# Nanobody design against a bacterial proteasome alpha subunit

The target was a bacterial proteasome subunit alpha, a component of the outer rings of the proteasome core. The site lay mainly on its C-terminal helices and the strands and loops beside them, where hydrophobic side chains sat among acidic ones.

Target sequence: MLEEPYRWVEAINNRREYVEDQLASGSPVVGTTYADGVLLLTATPGPRKLFEVYDEIAFAAVGHPADIEKLRKAVIDIAHLEGFNLSANDVTLQRLVSFGIGPLMKAAFDELFRSPFVARVLMAELDPDGGGDAFFTIDADGSFAQSGGVAAISGNTESAQAMTAQLQETSPELPLDQALGAALEVWGLGRLTLDARDGDREVPSAEAVRDFLKGGLQGLTVEAAVLDRDRAAKSKFRLLTAEQLAEPLASYFEV

Starting nanobody (VHH): QVQLVESGGGLVQTGDSLRLSCAASGRTDSILIMGWFRQAPGKERELVAAIRWDSGSTYYADFAKGRFTISRDNAKNMLYLRMSSLKPEDTAVYYCAALARVESGGRIGVMMYWGQGTQVTVSS

In silico complex, binder last:
């Protein structure tokens, strides 16, 4: 049993290293703002990764599918309980992260005789008035960071940082079709950076990323969702149609 | 899921014609776009021609215009590339590719599929 601070710190560091190793090949998720709201994009061989949590709040993750499903259901349950007990307007991303999923993931991580959640989470909230769209990223140890406008998660920190840097150079006012193209290239950058060998830290060129995407999407389903400010329903979450997703990929057939 | 199988490649002489075929199978009702790509030794893969599956709208790379014709038979789920006036520069592995919708189990998305390729060799 851990009785001393040094032994506890070492055990926690070993758990962090274990989770990092398990996540190392996870497919990236892109989060960005576009002219009409929030866009989320990923490509995966596995099950669906982009979900509604609440009216203006979305969820995505990288990691073990069973852990992701547990976290997704927990966040949805917390959101509905808060909406029932308080009001729908009191259900905010900051509250869900600070009082919900963050503490949940931290508690599992700190209990050294339990498995941690092997996952990184990206959540987004639409500001119905514009200008205040927000993202949170949550690591397996329950630590979280807020950002406005853009966010990324990936199998490792270096990949997510490269993705975020490129997203920060993208206009938040792009129409959806252009935002999709940009998001797909960021996904490709993130995936290509994950495959880079140790010590190779050059940021791939845009052309290298586009060439990678031609073959690198084989066996993967590209999916995207928006939190659409112009949607007439209370739920702003909408999965993009296959036809909408096909347009940025059509450039590989029409150039 | 969609499977693509190319055929019709081979060794020909300058000035000859060839027709490449690509048989699509599986969820072929999901196909949105198909096309032909080629890759010569030491070169990057490049688009040759493409066709939108429902509308029939076509695209041709500059080197293919006037010499190559893409066509489809939706009833047989076949894509064709008729190549005429072949040159040694056309020597490459030719690949069939498809972009298809995924609509299953609450998923909505797209997936890109590739065939294994067929070799075309044009001798002088």
């Amino acid at each position: 049993m851990l009785e001393e601070p040094y032994r506890w710190v070492e055990a926690i560091n070993n758990r962090r290293e274990y989770v990092e190793d398990q996540l190392a090949s996870g497919s990236p998720v892109v989060g960005t703002t576009y002219a009409d709201g929030v866009l989320l994009l990923t490509a995966t061989p596995g099950p669906r990764k982009l979900f509604e949590v609440y009216d203006e709040i979305a969820f995505a993750a990288v990691g073990h599918p069973a852990d992701i499903e547990k976290l997704r259901k927990a966040v949805i349950d917390i959101a509905h309980l808060e909406g029932f007990n308080l009001s729908a307007n009191d259900v905010t991303l900051q509250r869900l992260v600070s009082f919900g999923i963050g503490p949940l993931m931290k508690a599992a991580f700190d209990e050294l005789f339990r498995s941690p959640f092997v996952a990184r989470v990206l959540m987004a909230e639409l500001d119905p008035d514009g200008g205040g769209d927000a993202f949170f990223t949550i690591d397996a140890d329950g630590s979280f960071a807020q950002s406005g406008g853009v966010a990324a998660i990936s199998g490792n920190t270096e990949s997510a940082q490269a993705m975020t840097a490129q997203l920060q150079e993208t206009s938040p006012e792009l129409p959806l079709d252009q935002a999709l193209g940009a998001a797909l290239e960021v996904w490709g950058l993130g995936r290509l950076t994950l495959d880079a060998r140790d010590g190779d830290r050059e940021v791939p060129s845009a052309e290298a990323v586009r060439d990678f995407l031609k073959g690198g999407l084989q066996g993967l389903t590209v999916e995207a969702a928006v939190l659409d400010r112009d949607r007439a329903a209370k739920s702003k979450f909408r999965l993009l149609t296959a036809e909408q997703l096909a347009e940025p990929l059509a450039s590989y057939f029409e150039v | 899921q969609v499977q693509l199988v190319e055929s019709g490649g081979g060794l020909v002489q300058t000035g000859d014609s060839l027709r490449l075929s690509c048989a699509a199978s599986g969820r072929t009702d999901s196909i949105l776009i198909m096309g032909w790509f080629r890759q010569a030794p030491g070169k990057e893969r490049e688009l040759v021609a493409a066709i939108r599956w429902d509308s029939g709208s076509t695209y041709y790379a500059d080197f293919a215009k006037g010499r190559f014709t893409i066509s489809r038979d939706n009833a047989k789920n076949m894509l064709y590339l008729r190549m005429s006036s072949l040159k040694p520069e056309d020597t490459a592995v030719y690949y069939c590719a498809a972009l298809a919708r995924v609509e299953s189990g609450g998923r909505i998305g797209v997936m890109m599929y590739w065939g294994q390729g067929t070799q075309v060799t044009v001798s002088s």

Residues are numbered sequentially along each chain, not by an antibody scheme. All structures and binding outcomes here were predicted by computer, not measured.

In the starting model, the binder's Ile33, Phe37, Leu47, Ala50 and Ala97 surrounded target Phe253, while its Arg52 and Arg101 formed salt bridges with target Glu247 and Glu243. CDR3 lay along the target strand from Thr221 to Glu223. A script chose the swaps, making each variant from the best design so far.

## 1. Arg52 to Gln and Glu103 to Leu

The variant with Arg52 to Gln and Glu103 to Leu was predicted to show much weaker binding than the starting design. Arg52, in CDR2, had paired with target Glu247, while Glu103, in CDR3, had only grazed target Ala242. The variant could not be placed reliably on the target. Losing the charge pair was a plausible cause, though the two swaps were not separated.

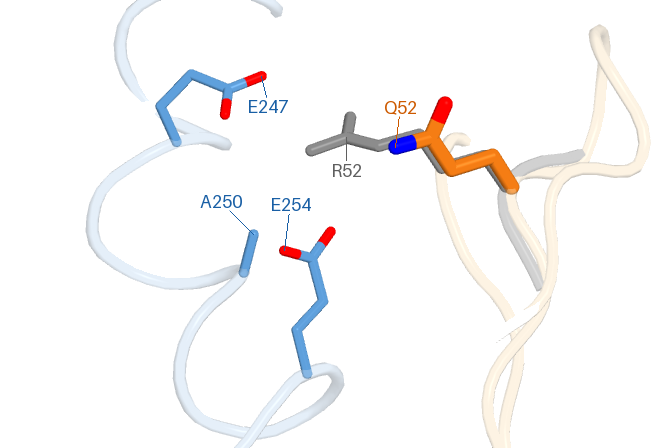
Arg52 to Gln, laid onto the earlier design's pose, with the old side chain gray, the new one orange and target Glu247, Ala250 and Glu254 blue. Here and below, any dashes link polar atoms that lie close in one sampled model; a bond that most other predictions lack is treated as absent in the text.

## 2. Tyr59 to Leu and Leu99 to Ala

The variant with Tyr59 to Leu and Leu99 to Ala was expected to bind far less avidly than the starting design. Tyr59, in CDR2, had rested against target Glu254, and Leu99, in CDR3, against target Ala246 and Leu249. No dependable complex emerged. Both swaps shrank side chains, which may have left too little surface against the target's last helix.

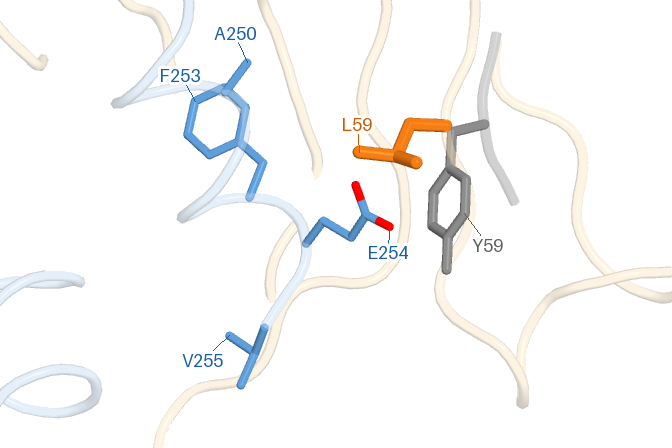
Tyr59 to Leu, with target Ala250, Phe253, Glu254 and Val255.

## 3. Ile108 to Val and Met111 to Gln

With Ile108 to Val and Met111 to Gln installed in CDR3, the nanobody was predicted to be a far superior binder, and it became the best design so far. Position 108 kept its contact with target Thr241 but gave up Leu239. Position 111 kept target Leu220 but gave up Gly219 and Thr221.

Elsewhere, the backbone of binder Arg45 gained a hydrogen bond to target Lys214, and binder Met112 met target Phe253. The swapped residues' own contacts did not explain the gain, so the pair may have let the binder settle differently.

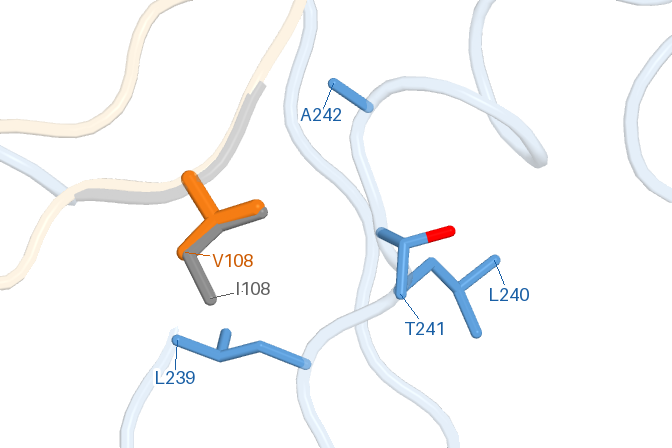
Ile108 to Val, with target Leu239, Leu240, Thr241 and Ala242.

## 4. Val110 to Ile

Checked in silico, Val110 to Ile looked like a downgrade from the best design so far. This CDR3 position kept its backbone hydrogen bond with target Val222 and its packing against Leu245 and Ala246. Isoleucine added packing on target Val222 and Leu249 but left Ala242, which binder Leu32 picked up. Binder Leu99 also lost target Ala246. The extra carbon may have nudged an already snug fit out of place.

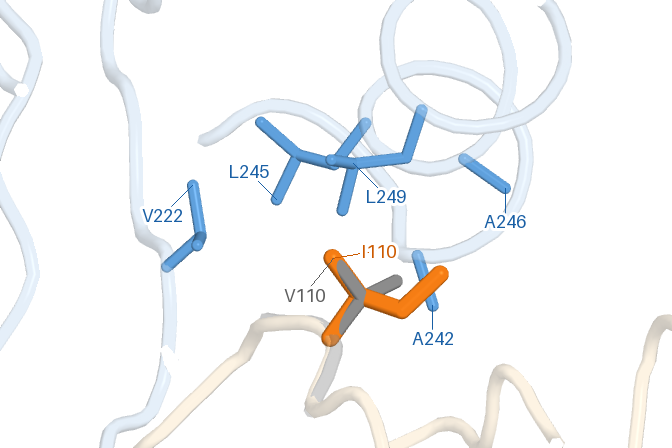
Val110 to Ile, with target Val222, Ala242, Leu245, Ala246 and Leu249.

## 5. Tyr59 to Ile and Arg107 to His

The variant with Tyr59 to Ile and Arg107 to His was dropped, since its computed binding was worse than that of the best design so far. Arg107, in CDR3, had hydrogen-bonded to the backbone of target Thr44 and Gly46 and formed a salt bridge with Glu223. Histidine still lay against target Arg48 and Thr221, but lost both backbone bonds and made only a hydrogen bond to Glu223.

Ile59 still touched target Glu254. Histidine's shorter, mostly neutral side chain was the likelier cause, although it was not tested alone.

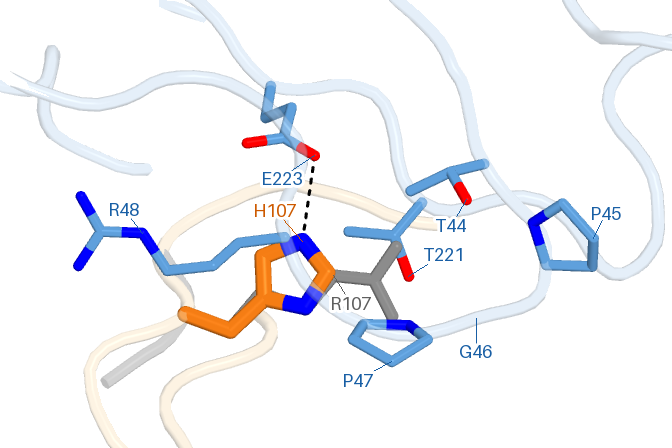
Arg107 to His, with target Thr44, Gly46, Arg48, Thr221 and Glu223.

## 6. Gly35 to Asn and Gly106 to Ala

The variant with Gly35 to Asn and Gly106 to Ala was predicted to show stronger binding than the best design so far, and both swaps were carried forward. Gly35, in CDR1, had brushed target Phe253, whereas Asn35 had no consistent target contact. In CDR3, position 106 traded a backbone hydrogen bond to target Arg48 for faint contact with Arg48 and Leu239.

Binder Leu32 now lay against target Ala242, Glu243 and Ala246, while binder Ile33, Phe37 and Leu47 left target Phe253. Replacing glycine restricts the backbone, so either swap may have helped indirectly by shaping the binder.

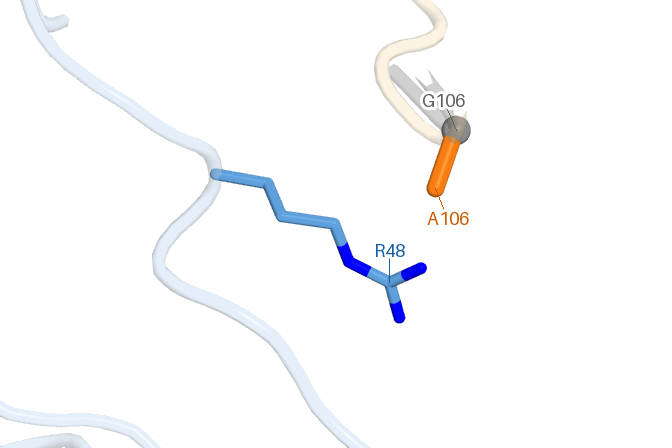
Gly106 to Ala, with target Arg48.

## 7. Arg52 to Lys and Leu99 to Tyr

With Arg52 to Lys and Leu99 to Tyr installed, the modelled binder was far inferior to the best design so far. Arg52 had by now bridged both target Glu247 and Glu254, but lysine reached only Glu247. Position 99 shifted from target Ala250 to Leu249 and Phe253, and binder Arg45 lost its hydrogen bond to target Lys214. The lost bridge, the bulky ring or both may have outweighed new packing elsewhere.

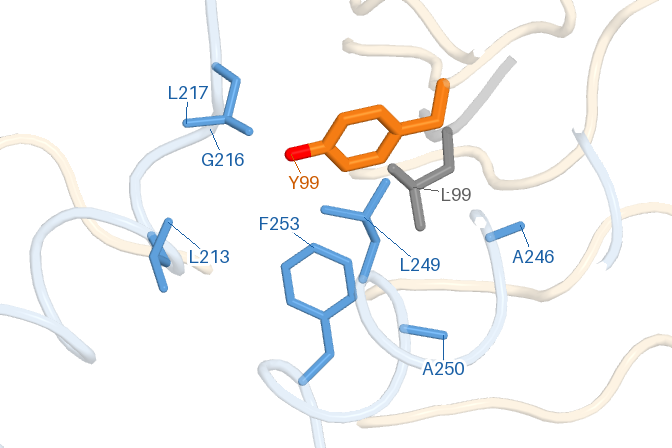
Leu99 to Tyr, with target residues including Leu217, Ala246, Leu249, Ala250 and Phe253.

## 8. Tyr59 to Met and Gly109 to Tyr

The variant with Tyr59 to Met and Gly109 to Tyr was expected to bind much less avidly than the best design so far. Tyr59 had both touched target Glu254 and hydrogen-bonded to its backbone. Gly109, in CDR3, had skimmed target Thr221, Val222, Ala242 and Leu245. The variant's placement was uncertain. Methionine lacks tyrosine's hydroxyl, and there may have been no room for a ring at 109.

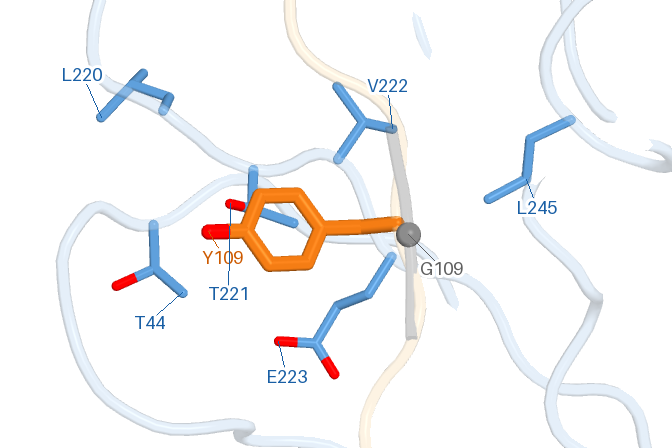
Gly109 to Tyr, laid onto the earlier design's pose, with target Thr44, Leu220 through Glu223, and Leu245.

## 9. Arg52 to Tyr and Arg101 to Asn

Checked in silico, Arg52 to Tyr with Arg101 to Asn looked like a large downgrade from the best design so far. Arg52 had paired with target Glu247 and Glu254, and Arg101, in CDR3, with target Glu243. No convincing bound arrangement was found. Removing two positive charges probably left the binder poorly matched to this acidic helix.

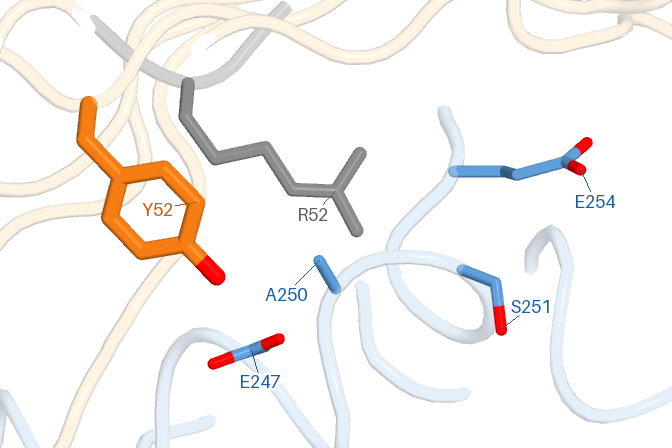
Arg52 to Tyr, with target Glu247, Ala250, Ser251 and Glu254.

## 10. Val102 to Leu

The Val102 to Leu variant was dropped, with predicted binding far worse than that of the best design so far. Val102, in CDR3, had sat against target Thr221, and leucine gave no reliable complex to inspect. Valine is shorter and branches closer to the backbone, so it may have fitted the space or supported the loop in a way leucine could not.

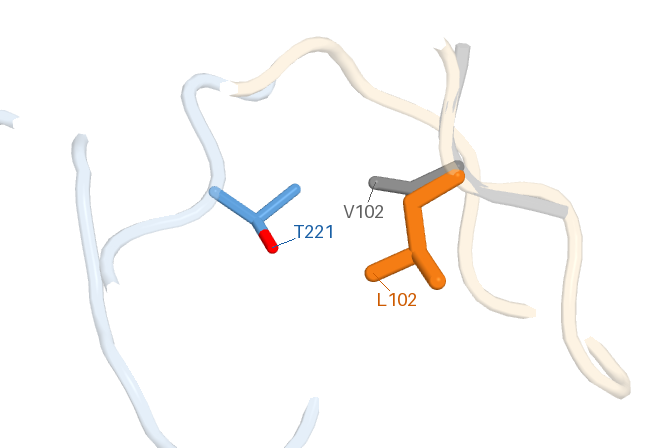
Val102 to Leu, with target Thr221.

## 11. Tyr59 to His and Gln111 to Phe

The variant with Tyr59 to His and Gln111 to Phe was predicted to show far weaker binding than the best design so far. The hydrogen bond from position 59 moved from the backbone of target Glu254 to that of Phe253, and histidine touched both residues. Phe111 covered target Gly219, Leu220 and Thr221, where glutamine had met only Leu220.

Binder Phe37 and Leu47 regained target Phe253, but Leu32 and Ile33 lost target Ala246. The added contacts may have come at the expense of CDR1's fit.

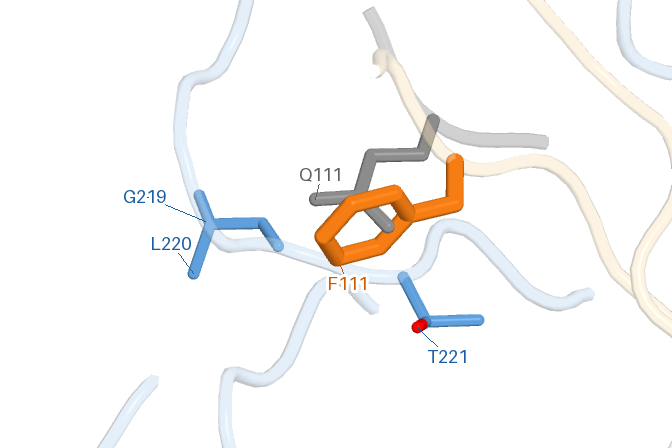
Gln111 to Phe, with target Gly219, Leu220 and Thr221.

## 12. Leu32 to Phe and Arg52 to Tyr

With Leu32 to Phe and Arg52 to Tyr installed, the binder was predicted to be far inferior to the best design so far. Leu32, in CDR1, had covered target Ala242, Glu243 and Ala246, and Arg52 had held target Glu247 and Glu254. The model found no trustworthy placement. Crowding at 32, lost charge at 52 or both could have been responsible.

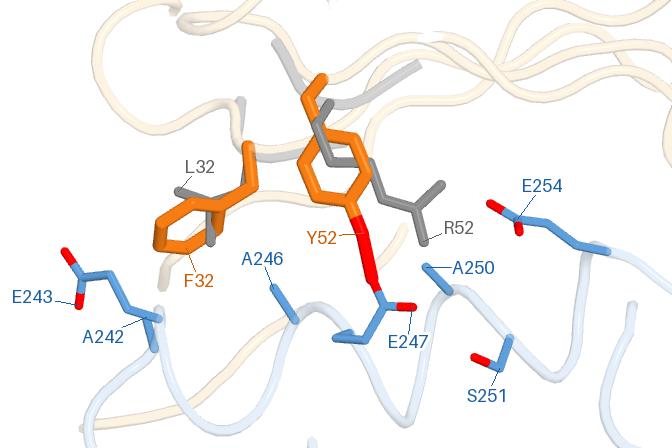
Leu32 to Phe and Arg52 to Tyr, with target residues including Ala242, Glu243, Ala246, Glu247 and Glu254.

## 13. Gly109 to Glu and Gln111 to Gly

The variant with Gly109 to Glu and Gln111 to Gly was expected to bind far less avidly than the best design so far. Gly109 had lightly touched target Thr221, Val222, Ala242 and Leu245, while Gln111 had leaned on target Leu220. The new contacts could not be established. Bulk and charge at 109, or flexibility at 111, may have disturbed the backbone pairing of the intervening Val110 with target Val222.

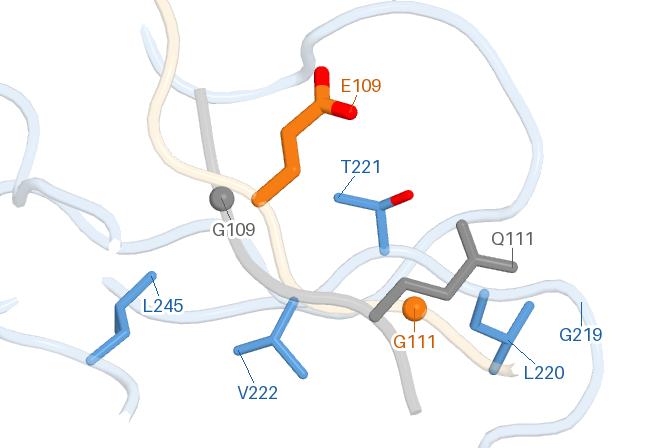
Gly109 to Glu and Gln111 to Gly, with target Gly219 through Val222 and Leu245.

## 14. Ala50 to Asn

Checked in silico, Ala50 to Asn looked like an upgrade, and it became the best design so far. Alanine at this CDR2 position had hardly reached target Glu254, whereas asparagine hydrogen-bonded to it. Binder Ile33 also gained contact with target Glu247, and binder Phe37 and Met112 with target Phe253. An amide is a good hydrogen-bond donor for an acidic residue, and this one probably helped seat the end of the helix.

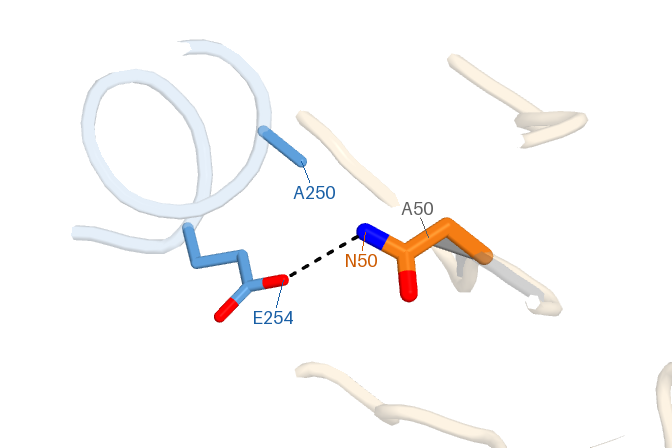
Ala50 to Asn, with target Ala250 and Glu254.

## 15. Asn50 to Thr and Tyr59 to Arg

The variant with Asn50 to Thr and Tyr59 to Arg was dropped, its computed binding far below that of the best design so far. Thr50 still hydrogen-bonded to target Glu254, and Arg59 replaced tyrosine's bond to that residue's backbone with a salt bridge. Binder Ile33 lost target Glu247, and binder Val102 lost target Thr221. The local contacts looked favorable and did not explain so large a fall.

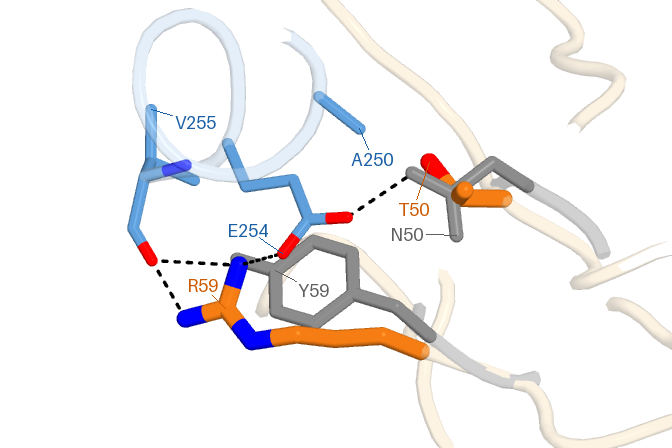
Tyr59 to Arg and Asn50 to Thr, with target Ala250, Glu254 and Val255.

## 16. Leu32 to Ile and Ile33 to Met

The variant with Leu32 to Ile and Ile33 to Met was predicted to show much weaker binding than the best design so far. Ile32 kept leucine's contacts with target Ala242, Glu243 and Ala246. Its CDR1 neighbor Met33 retained target Ala250 but lost Ala246 and Glu247. This suggested poorer packing at 33, though altered branching at 32 could also have mattered.

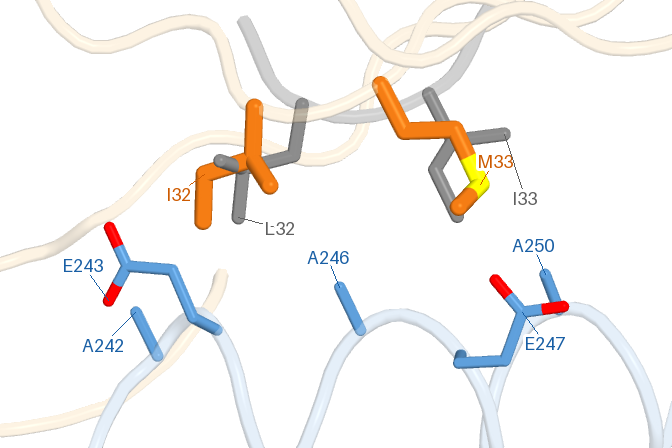
Leu32 to Ile and Ile33 to Met, with target Ala242, Glu243, Ala246, Glu247 and Ala250.

## 17. Leu32 to His

With Leu32 to His installed, the modelled binder was far inferior to the best design so far. Histidine kept target Glu243 and Ala246 but ceded Ala242 to binder Arg101. Next door, binder Ile33 lost target Ala246, Glu247 and Ala250. A flat, polar ring probably suited the alanine-rich surface poorly and displaced its neighbor from the helix.

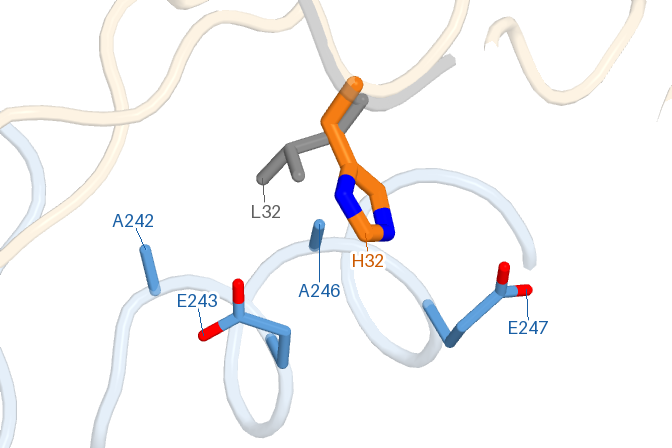
Leu32 to His, with target Ala242, Glu243, Ala246 and Glu247.

## The best design and what the target favored

The best design overall was variant 14, which carried Gly35 to Asn, Ala50 to Asn, Gly106 to Ala, Ile108 to Val and Met111 to Gln. It was predicted to bind far better than the start, with a confidently modelled interface.

Final sequence: QVQLVESGGGLVQTGDSLRLSCAASGRTDSILIMNWFRQAPGKERELVANIRWDSGSTYYADFAKGRFTISRDNAKNMLYLRMSSLKPEDTAVYYCAALARVESGARVGVQMYWGQGTQVTVSS

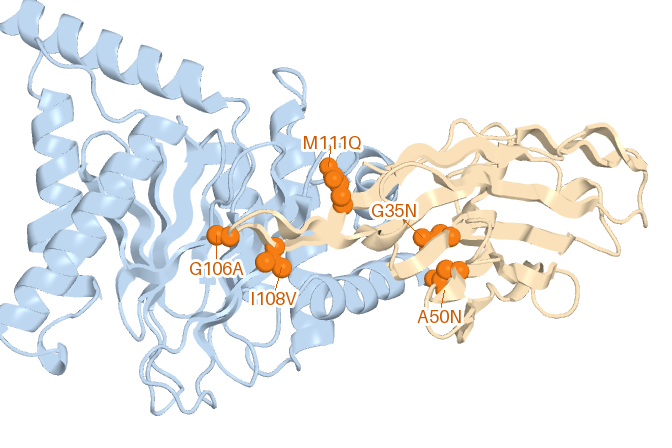
The final complex, with the target pale blue, the binder pale orange and side chains that differ from the start as orange spheres.

The predictions favored aliphatic side chains against the hydrophobic face of the target's last helix, from Ala242 to Ala250, supplied by binder Leu32, Ile33, Leu99 and Val110. Binder Phe37 and Met112 covered target Phe253. The helix's glutamates were best served by positive charges and hydrogen-bond donors: binder Arg101 for target Glu243, Arg52 for Glu247 and Glu254, and Asn50 and Tyr59 for Glu254. Asn50 was the only gain traced to a single swap.

In CDR3, the predictions favored compact residues in Val102, Ala106, Val108, Gly109 and Val110, the last pairing through its backbone with target Val222. They also favored Arg107, long enough to reach the backbone of target Thr44 and Gly46, and Gln111 against target Leu220.

The clearest swaps to avoid were His at binder position 32, Leu at 102 and Ile at 110, each of which lowered predicted binding alone. Every variant replacing binder Arg52, Tyr59, Leu99 or Gly109 also fared worse, though always with a second swap present. Overall, the predictions favored close fit and well-placed polar partners over added bulk.